# Editing a nanobody against a Rokubacteria cupin

A leucine sits between a lysine and a glutamine in a loop near the target's N-terminus, a hydrophobic side chain in polar company. The target was a cupin domain-containing protein from a Candidatus Rokubacteria bacterium, and the binder was a nanobody (VHH).

Target sequence, possibly one domain of the protein: MRIRVKDHVKLQADRMARIALATTERAQLDLYCVAPGQAQRPHTHGNQDKIYYVLEGQGRFTVGAETQTLEAGDATVARAGVEHGLLNEGAAPLLVLVVVTPPPPHA

Starting nanobody: QVQLQESGGGLVQPGGSLRLSCAASGSIFIIHIMGWYRQAPGKQRELVAAINIGEETSYADSVKGRFTISRDNAKNTVYLQMNSLKPEDTAVYYCTAFDLRKFALYWGQGTQVTVSS

All structures and binding effects here were predicted, not measured, and may be mistaken. Residues are numbered sequentially along each chain, without an antibody numbering scheme. Each variant was made from the best design so far, called the parent sequence, and compared with it.

## 1. L100→I

Binder L100 in CDR3 had no assignable contacts, because the starting nanobody could not be placed reliably on the target. Changing it to isoleucine was predicted to be neutral. Moving the side chain's branch closer to the backbone left the placement unresolved, and the edit was not kept.

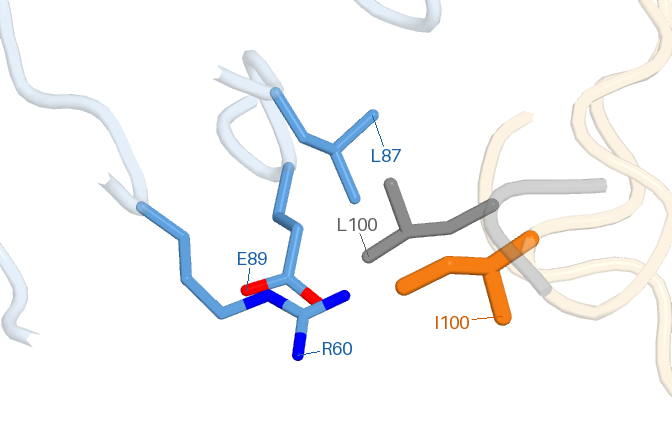
L100→I near target R60, L87 and E89, with the old binder overlaid on the new pose, the old side chain gray, the new one orange and target residues blue. These views use one predicted model apiece and draw its polar contacts as dashes; some don't hold up in repeat predictions, and the text doesn't count them.

## 2. S58→I

In the binder's CDR2, the small, polar S58, with no known partner, became a branched hydrophobe. The variant underperformed in silico and was dropped. Its pose remained too uncertain to explain why.

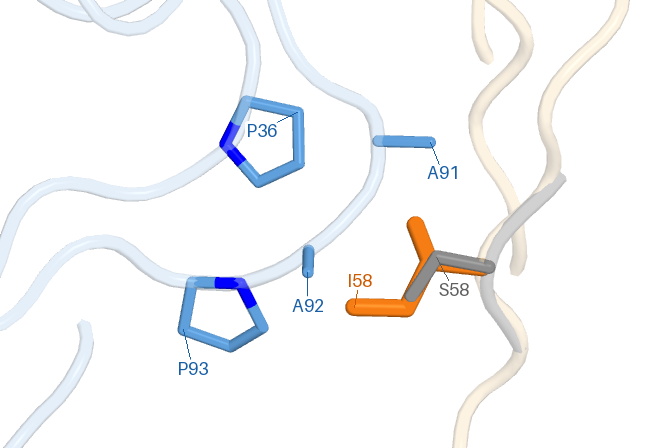
S58→I near target P36, A91, A92 and P93, with the old binder overlaid on the new pose.

## 3. S58→T/F103→K

This pair added a methyl group at binder position 58 and traded a CDR3 aromatic ring for a positive charge. Neither original residue had defined contacts. The result was a predicted loss, and both edits were discarded. Without a dependable structure or separate variants, neither could be blamed.

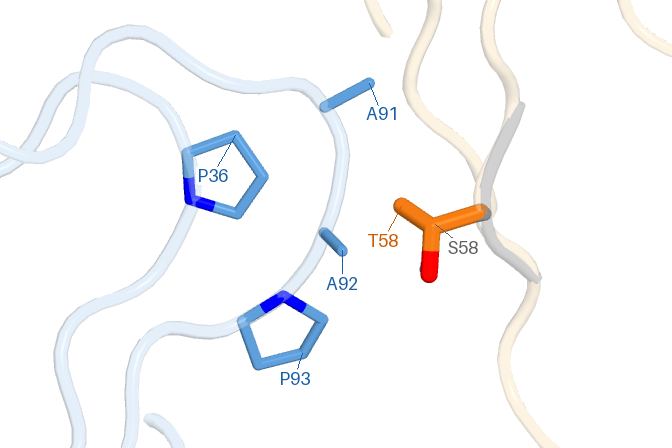
S58→T beside target P36, A91, A92 and P93, with the old binder superposed on the new pose.

## 4. F103→R

Binder F103, its partners still unknown, was changed alone to arginine. The edit was predicted to be neutral and was not retained. No convincing binding mode emerged, so this said little about whether a ring or a charge suited the position.

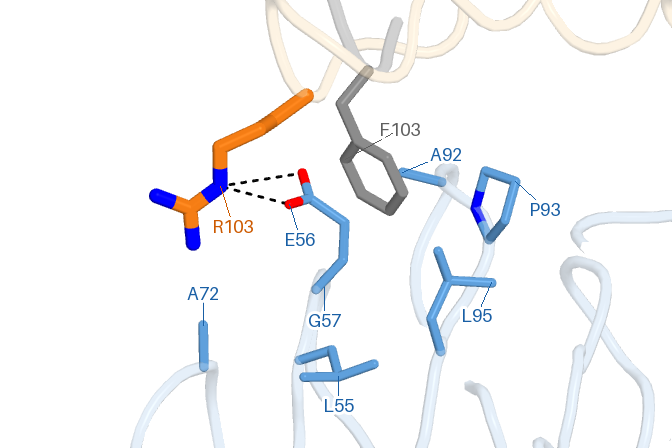
F103→R among target residues including E56, P93 and L95.

## 5. I33→R/F98→Y

Two hydrophobic binder residues without established contacts became more polar, I33 in CDR1 taking a charge and F98 in CDR3 a hydroxyl. Together the edits were predicted to be deleterious and were set aside. Losing nonpolar surface may have mattered, but the complex was too poorly defined to tell.

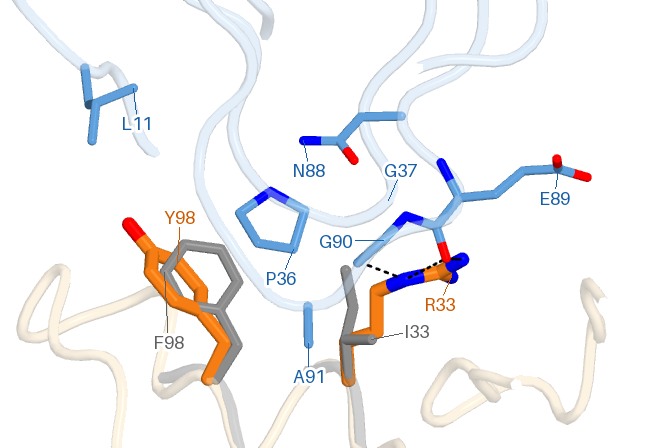
I33→R/F98→Y near target L11, P36 and N88 through A91, with the old binder overlaid on the new pose.

## 6. S58→R

Binder S58, still without a defined partner, was replaced by the long, positively charged arginine. This brought a predicted loss, so serine stayed. Again the nanobody's placement was unreliable and offered no explanation.

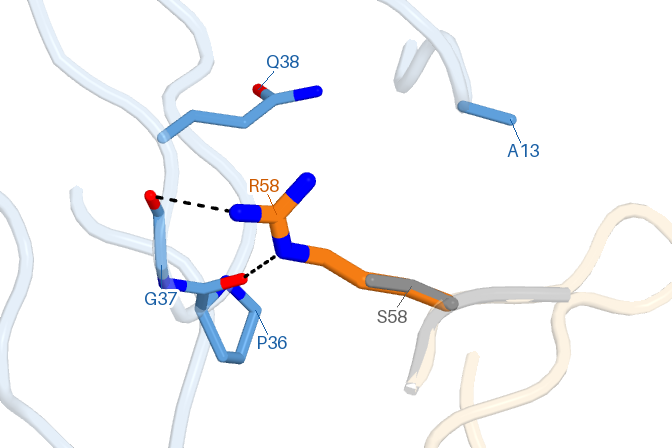
S58→R near target A13, P36, G37 and Q38, with the old binder superposed on the new pose.

## 7. Y59→T

Binder Y59 in CDR2, also lacking assignable contacts, became threonine, which has a hydroxyl but no ring. The variant performed about as well as the parent sequence in silico and did not replace it. Its position on the target remained unsettled.

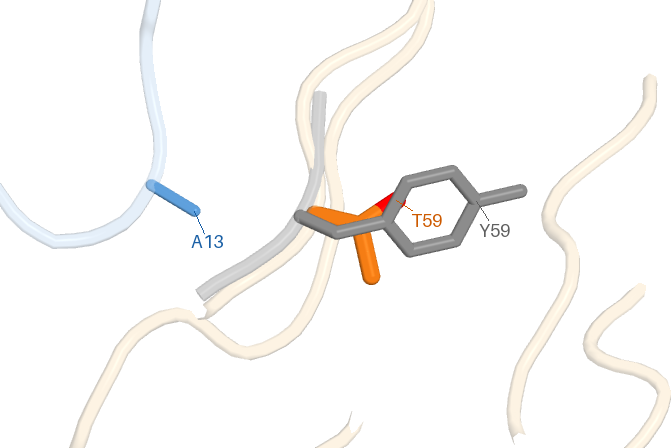
Y59→T beside target A13.

## 8. F98→W/L105→F

Two hydrophobic residues in the binder's CDR3, neither with a known partner, were enlarged together. The variant outperformed the parent sequence in silico by a wide margin, and both edits were carried forward.

The model now gave a credible pose. Binder W98 lay against target V9, L11, P93 and L95, while binder F105 rested on target A92 and P93. The indole thus spanned a hydrophobic patch assembled from two distant stretches of the target chain. Broader aromatic surfaces probably covered this patch more fully, although the gain belonged to the pair, since neither edit was made alone.

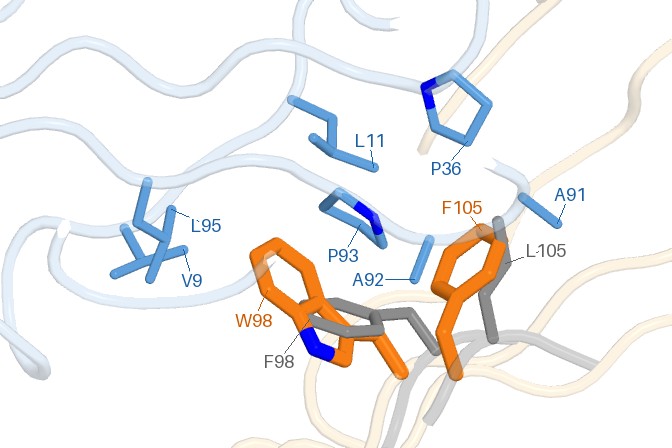
F98→W/L105→F with target V9, L11, P36, A91, A92, P93 and L95.

## 9. F105→V

Binder F105, which covered target A92 and P93, was cut down to valine. The change was predicted to be neutral, and phenylalanine was retained. Valine made no persistent target contact, and the nanobody adopted a different pose. The ring therefore seemed dispensable with W98 present, though it may have helped select one orientation.

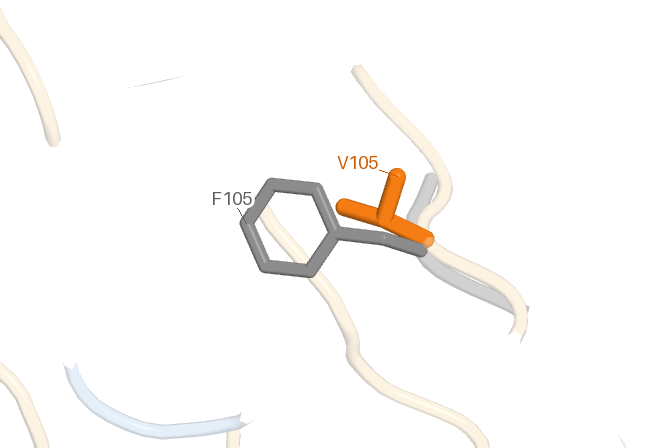
F105→V with the old binder overlaid on the new pose and no target residue close enough to draw.

## 10. S58→D

In the parent sequence, binder S58 sat against target Q12 and hydrogen-bonded to the backbone of target A13. Replacing it with aspartate produced a large predicted gain, and the variant became the parent sequence.

D58 made the same contacts, while binder R45 lost a hydrogen bond to the backbone of target G90, so the contacts alone did not explain the gain. One possibility is that a carboxylate accepted the backbone hydrogen bond better than a hydroxyl did.

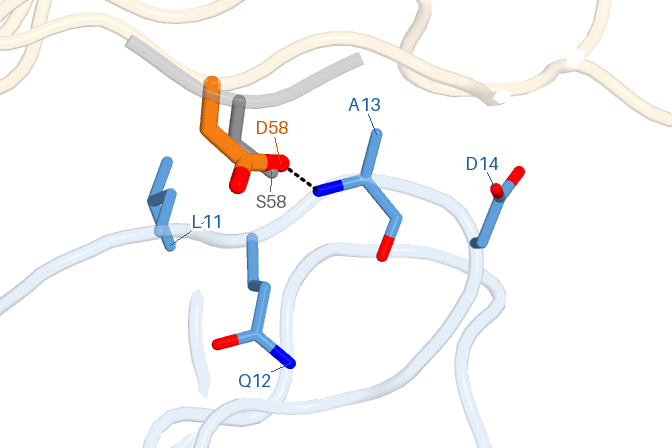
S58→D alongside target L11, Q12, A13 and D14.

## 11. I53→P

Binder I53 in CDR2, which had no consistent contact with the target, became proline. The edit was predicted to be beneficial and joined the parent sequence.

Proline only grazed target V9, but its neighbours gained contacts. Binder A50 now met target L11, and binder N52 leaned on target K10 and hydrogen-bonded to the L11 backbone. Because proline restricts backbone rotation, it plausibly favored a CDR2 shape that fitted the target loop.

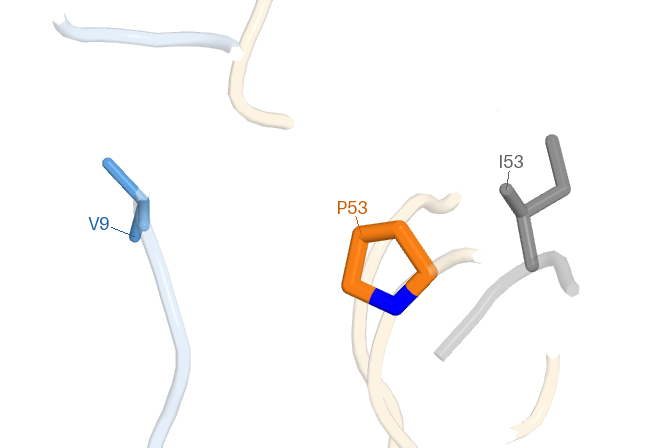
I53→P next to target V9.

## 12. D58→L

Leucine, similar in shape to aspartate but nonpolar, replaced binder D58, the partner of target Q12 and the A13 backbone. A large predicted loss followed, and aspartate stayed.

L58 contacted target L11, Q12 and A13, but the hydrogen bond was gone. Binder L47 and D61 picked up contacts with target L11 and D14, respectively, while binder I33 lost target V9 and K10, and binder A50 lost target L11. The new packing apparently could not make up for the missing polar anchor and the disturbed fit around it.

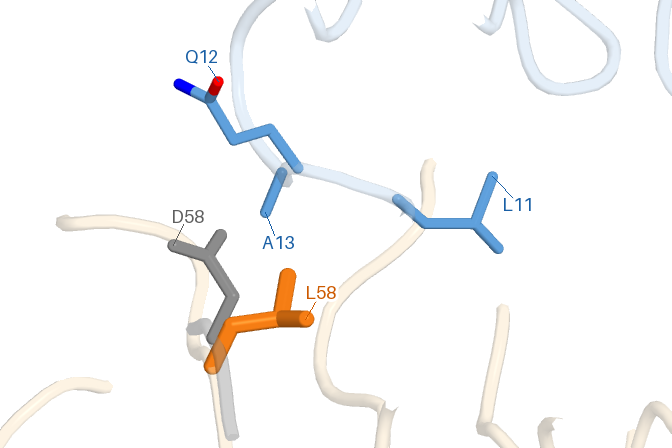
D58→L against target L11, Q12 and A13.

## 13. E56→D/Y59→E

Both CDR2 residues were peripheral: binder E56 brushed target K10, and binder Y59 brushed target A13 and D14. Shortening the first and making the second acidic was predicted to be neutral, and neither edit was kept.

Binder D56 formed a salt bridge with K10, E59 retained a light touch on A13, and binder D61 gained contact with target D14. An exposed salt bridge often barely repays the cost of shedding water. Alternatively, extra negative charge near D14 may have cancelled a benefit.

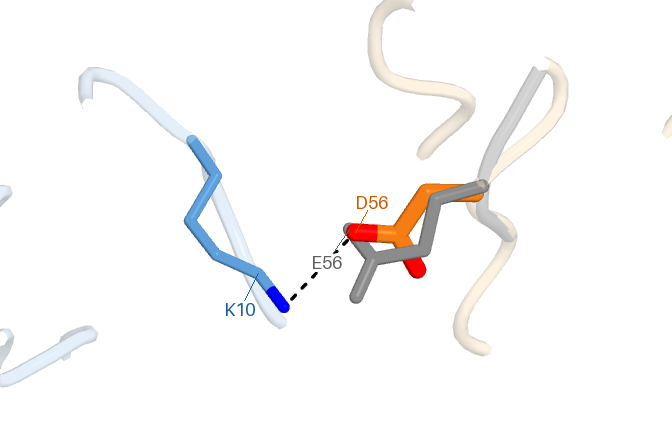
E56→D with target K10.

## 14. A50→M/N52→G

Binder A50, which contacted target L11, was lengthened to methionine. Binder N52, which lay against target K10 and bonded to the L11 backbone, was reduced to glycine. The variant underperformed severely in silico and was discarded.

M50 only skimmed L11, and G52 held no stable contact. Binder D58 also lost its packing against target Q12, and the backbone of binder L100 lost its hydrogen bond to target K6. Crowding by methionine, removal of the asparagine or a more flexible loop could each have loosened the interface.

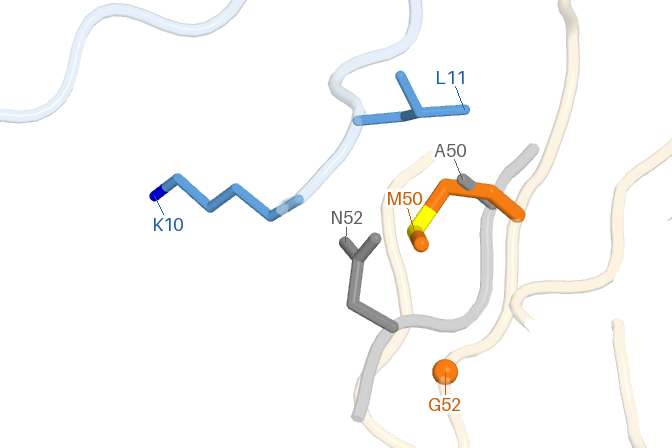
A50→M/N52→G near target K10 and L11.

## 15. F103→G

Binder F103 lay across target K6, E56 and L95, and this edit removed its whole side chain. There was no appreciable predicted gain or loss, so the parent sequence stood. Glycine kept only a marginal contact with target E56. The ring probably contributed little, perhaps because it lay partly among charged side chains that are well accommodated by water.

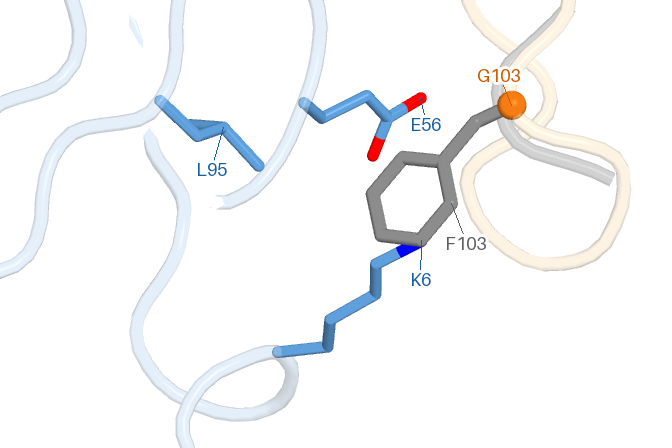
F103→G with target K6, E56 and L95.

## 16. D58→W

Bulky tryptophan took the place of binder D58 at target Q12 and the A13 backbone. It was predicted to be strongly deleterious and was not adopted. The nanobody took a different pose, with W58 on target A91, A92 and P93. The indole likely could not reproduce aspartate's compact polar interaction, and its new hydrophobic contacts seemed a poor substitute.

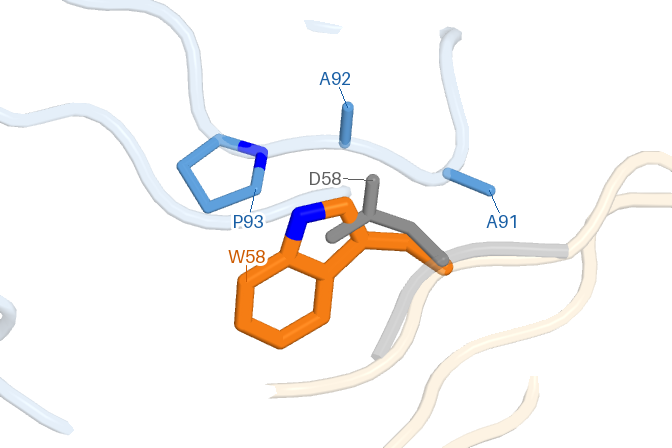
D58→W near target A91, A92 and P93, with the old binder overlaid on the new pose.

## 17. A50→V

Binder A50, in contact with target L11, was modestly enlarged to valine. The variant roughly matched the parent sequence in silico, and alanine remained. Valine preserved the L11 contact, suggesting that there was room for a little more bulk but no reward for it.

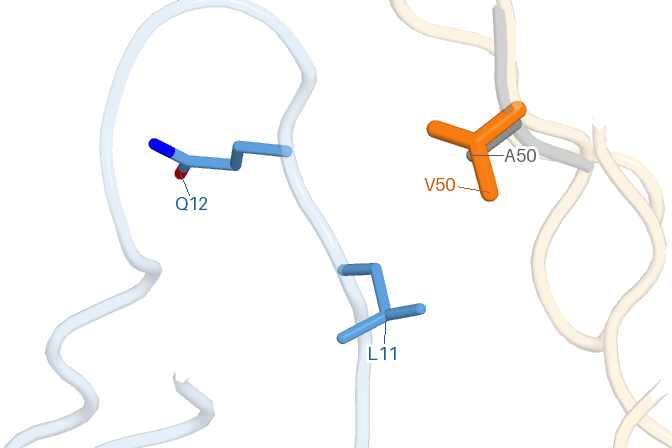
A50→V beside target L11 and Q12.

## 18. D58→N/F105→G

Binder D58, at target Q12 and A13, became its neutral amide, while binder F105 gave up the ring that covered target A92 and P93. The predicted loss was large, and neither edit was kept.

The pose shifted, bringing N58 onto target A91 and A92 and leaving G105 without a lasting contact. Binder I33 lost target V9 and K10, and binder A50 lost target L11. The earlier tolerance of valine at 105 cast suspicion on the missing carboxylate, but glycine could also have loosened CDR3.

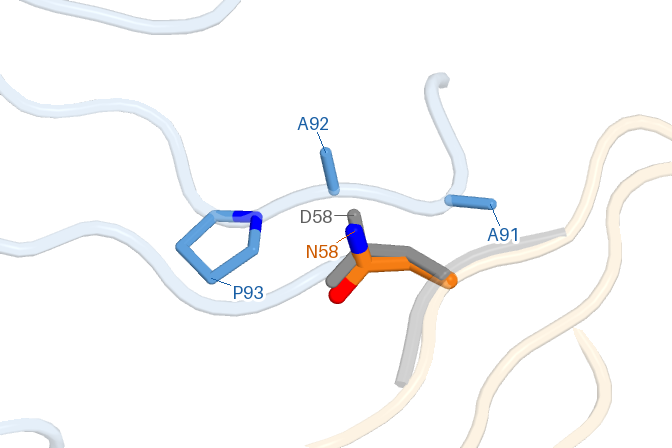
D58→N near target A91 and A92, with the old binder superposed on the new pose.

## The resulting design and its interface

The best design carried I53→P/S58→D/F98→W/L105→F. It far outperformed the starting nanobody in silico and had a confidently modelled interface.

Its sequence: QVQLQESGGGLVQPGGSLRLSCAASGSIFIIHIMGWYRQAPGKQRELVAAINPGEETDYADSVKGRFTISRDNAKNTVYLQMNSLKPEDTAVYYCTAWDLRKFAFYWGQGTQVTVSS

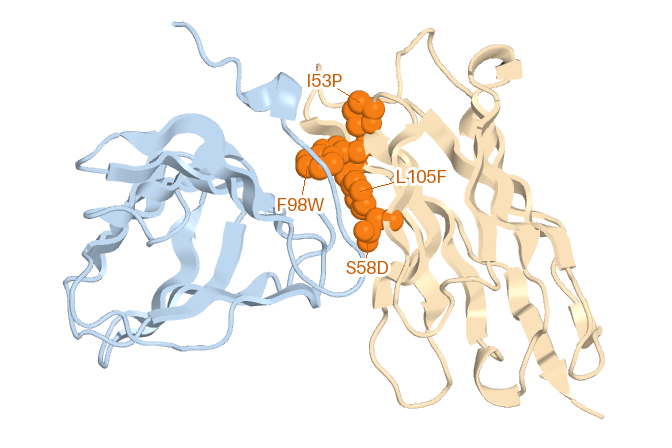
The whole complex, with the target pale blue, the binder pale orange and side chains that differ from the start as orange spheres.

Unchanged binder residues supplied much of the modelled interface. I33 covered target V9 through L11, and the backbones of binder L100 and R101 hydrogen-bonded to target K6. In the framework, Y37 and W107 both pressed against target P36, bonding to the backbones of target P36 and A91, respectively.

For this target, the predictions favor broad aromatic coverage of V9, L11, P93 and L95, provided by binder W98, which arrived with F105. Along the target loop from K10 to A13, they favor backbone hydrogen bonds from short polar side chains, most clearly aspartate at binder position 58 and probably asparagine at 52, supported by proline at 53 and a small residue, alanine or valine, at 50.

The binder's rings at 103 and 105 each appeared replaceable, and the variant with a salt bridge to target K10 brought no predicted advantage. The predictions argue against hydrophobic or bulky residues at binder position 58, and against pairing methionine at 50 with glycine at 52, or asparagine at 58 with glycine at 105.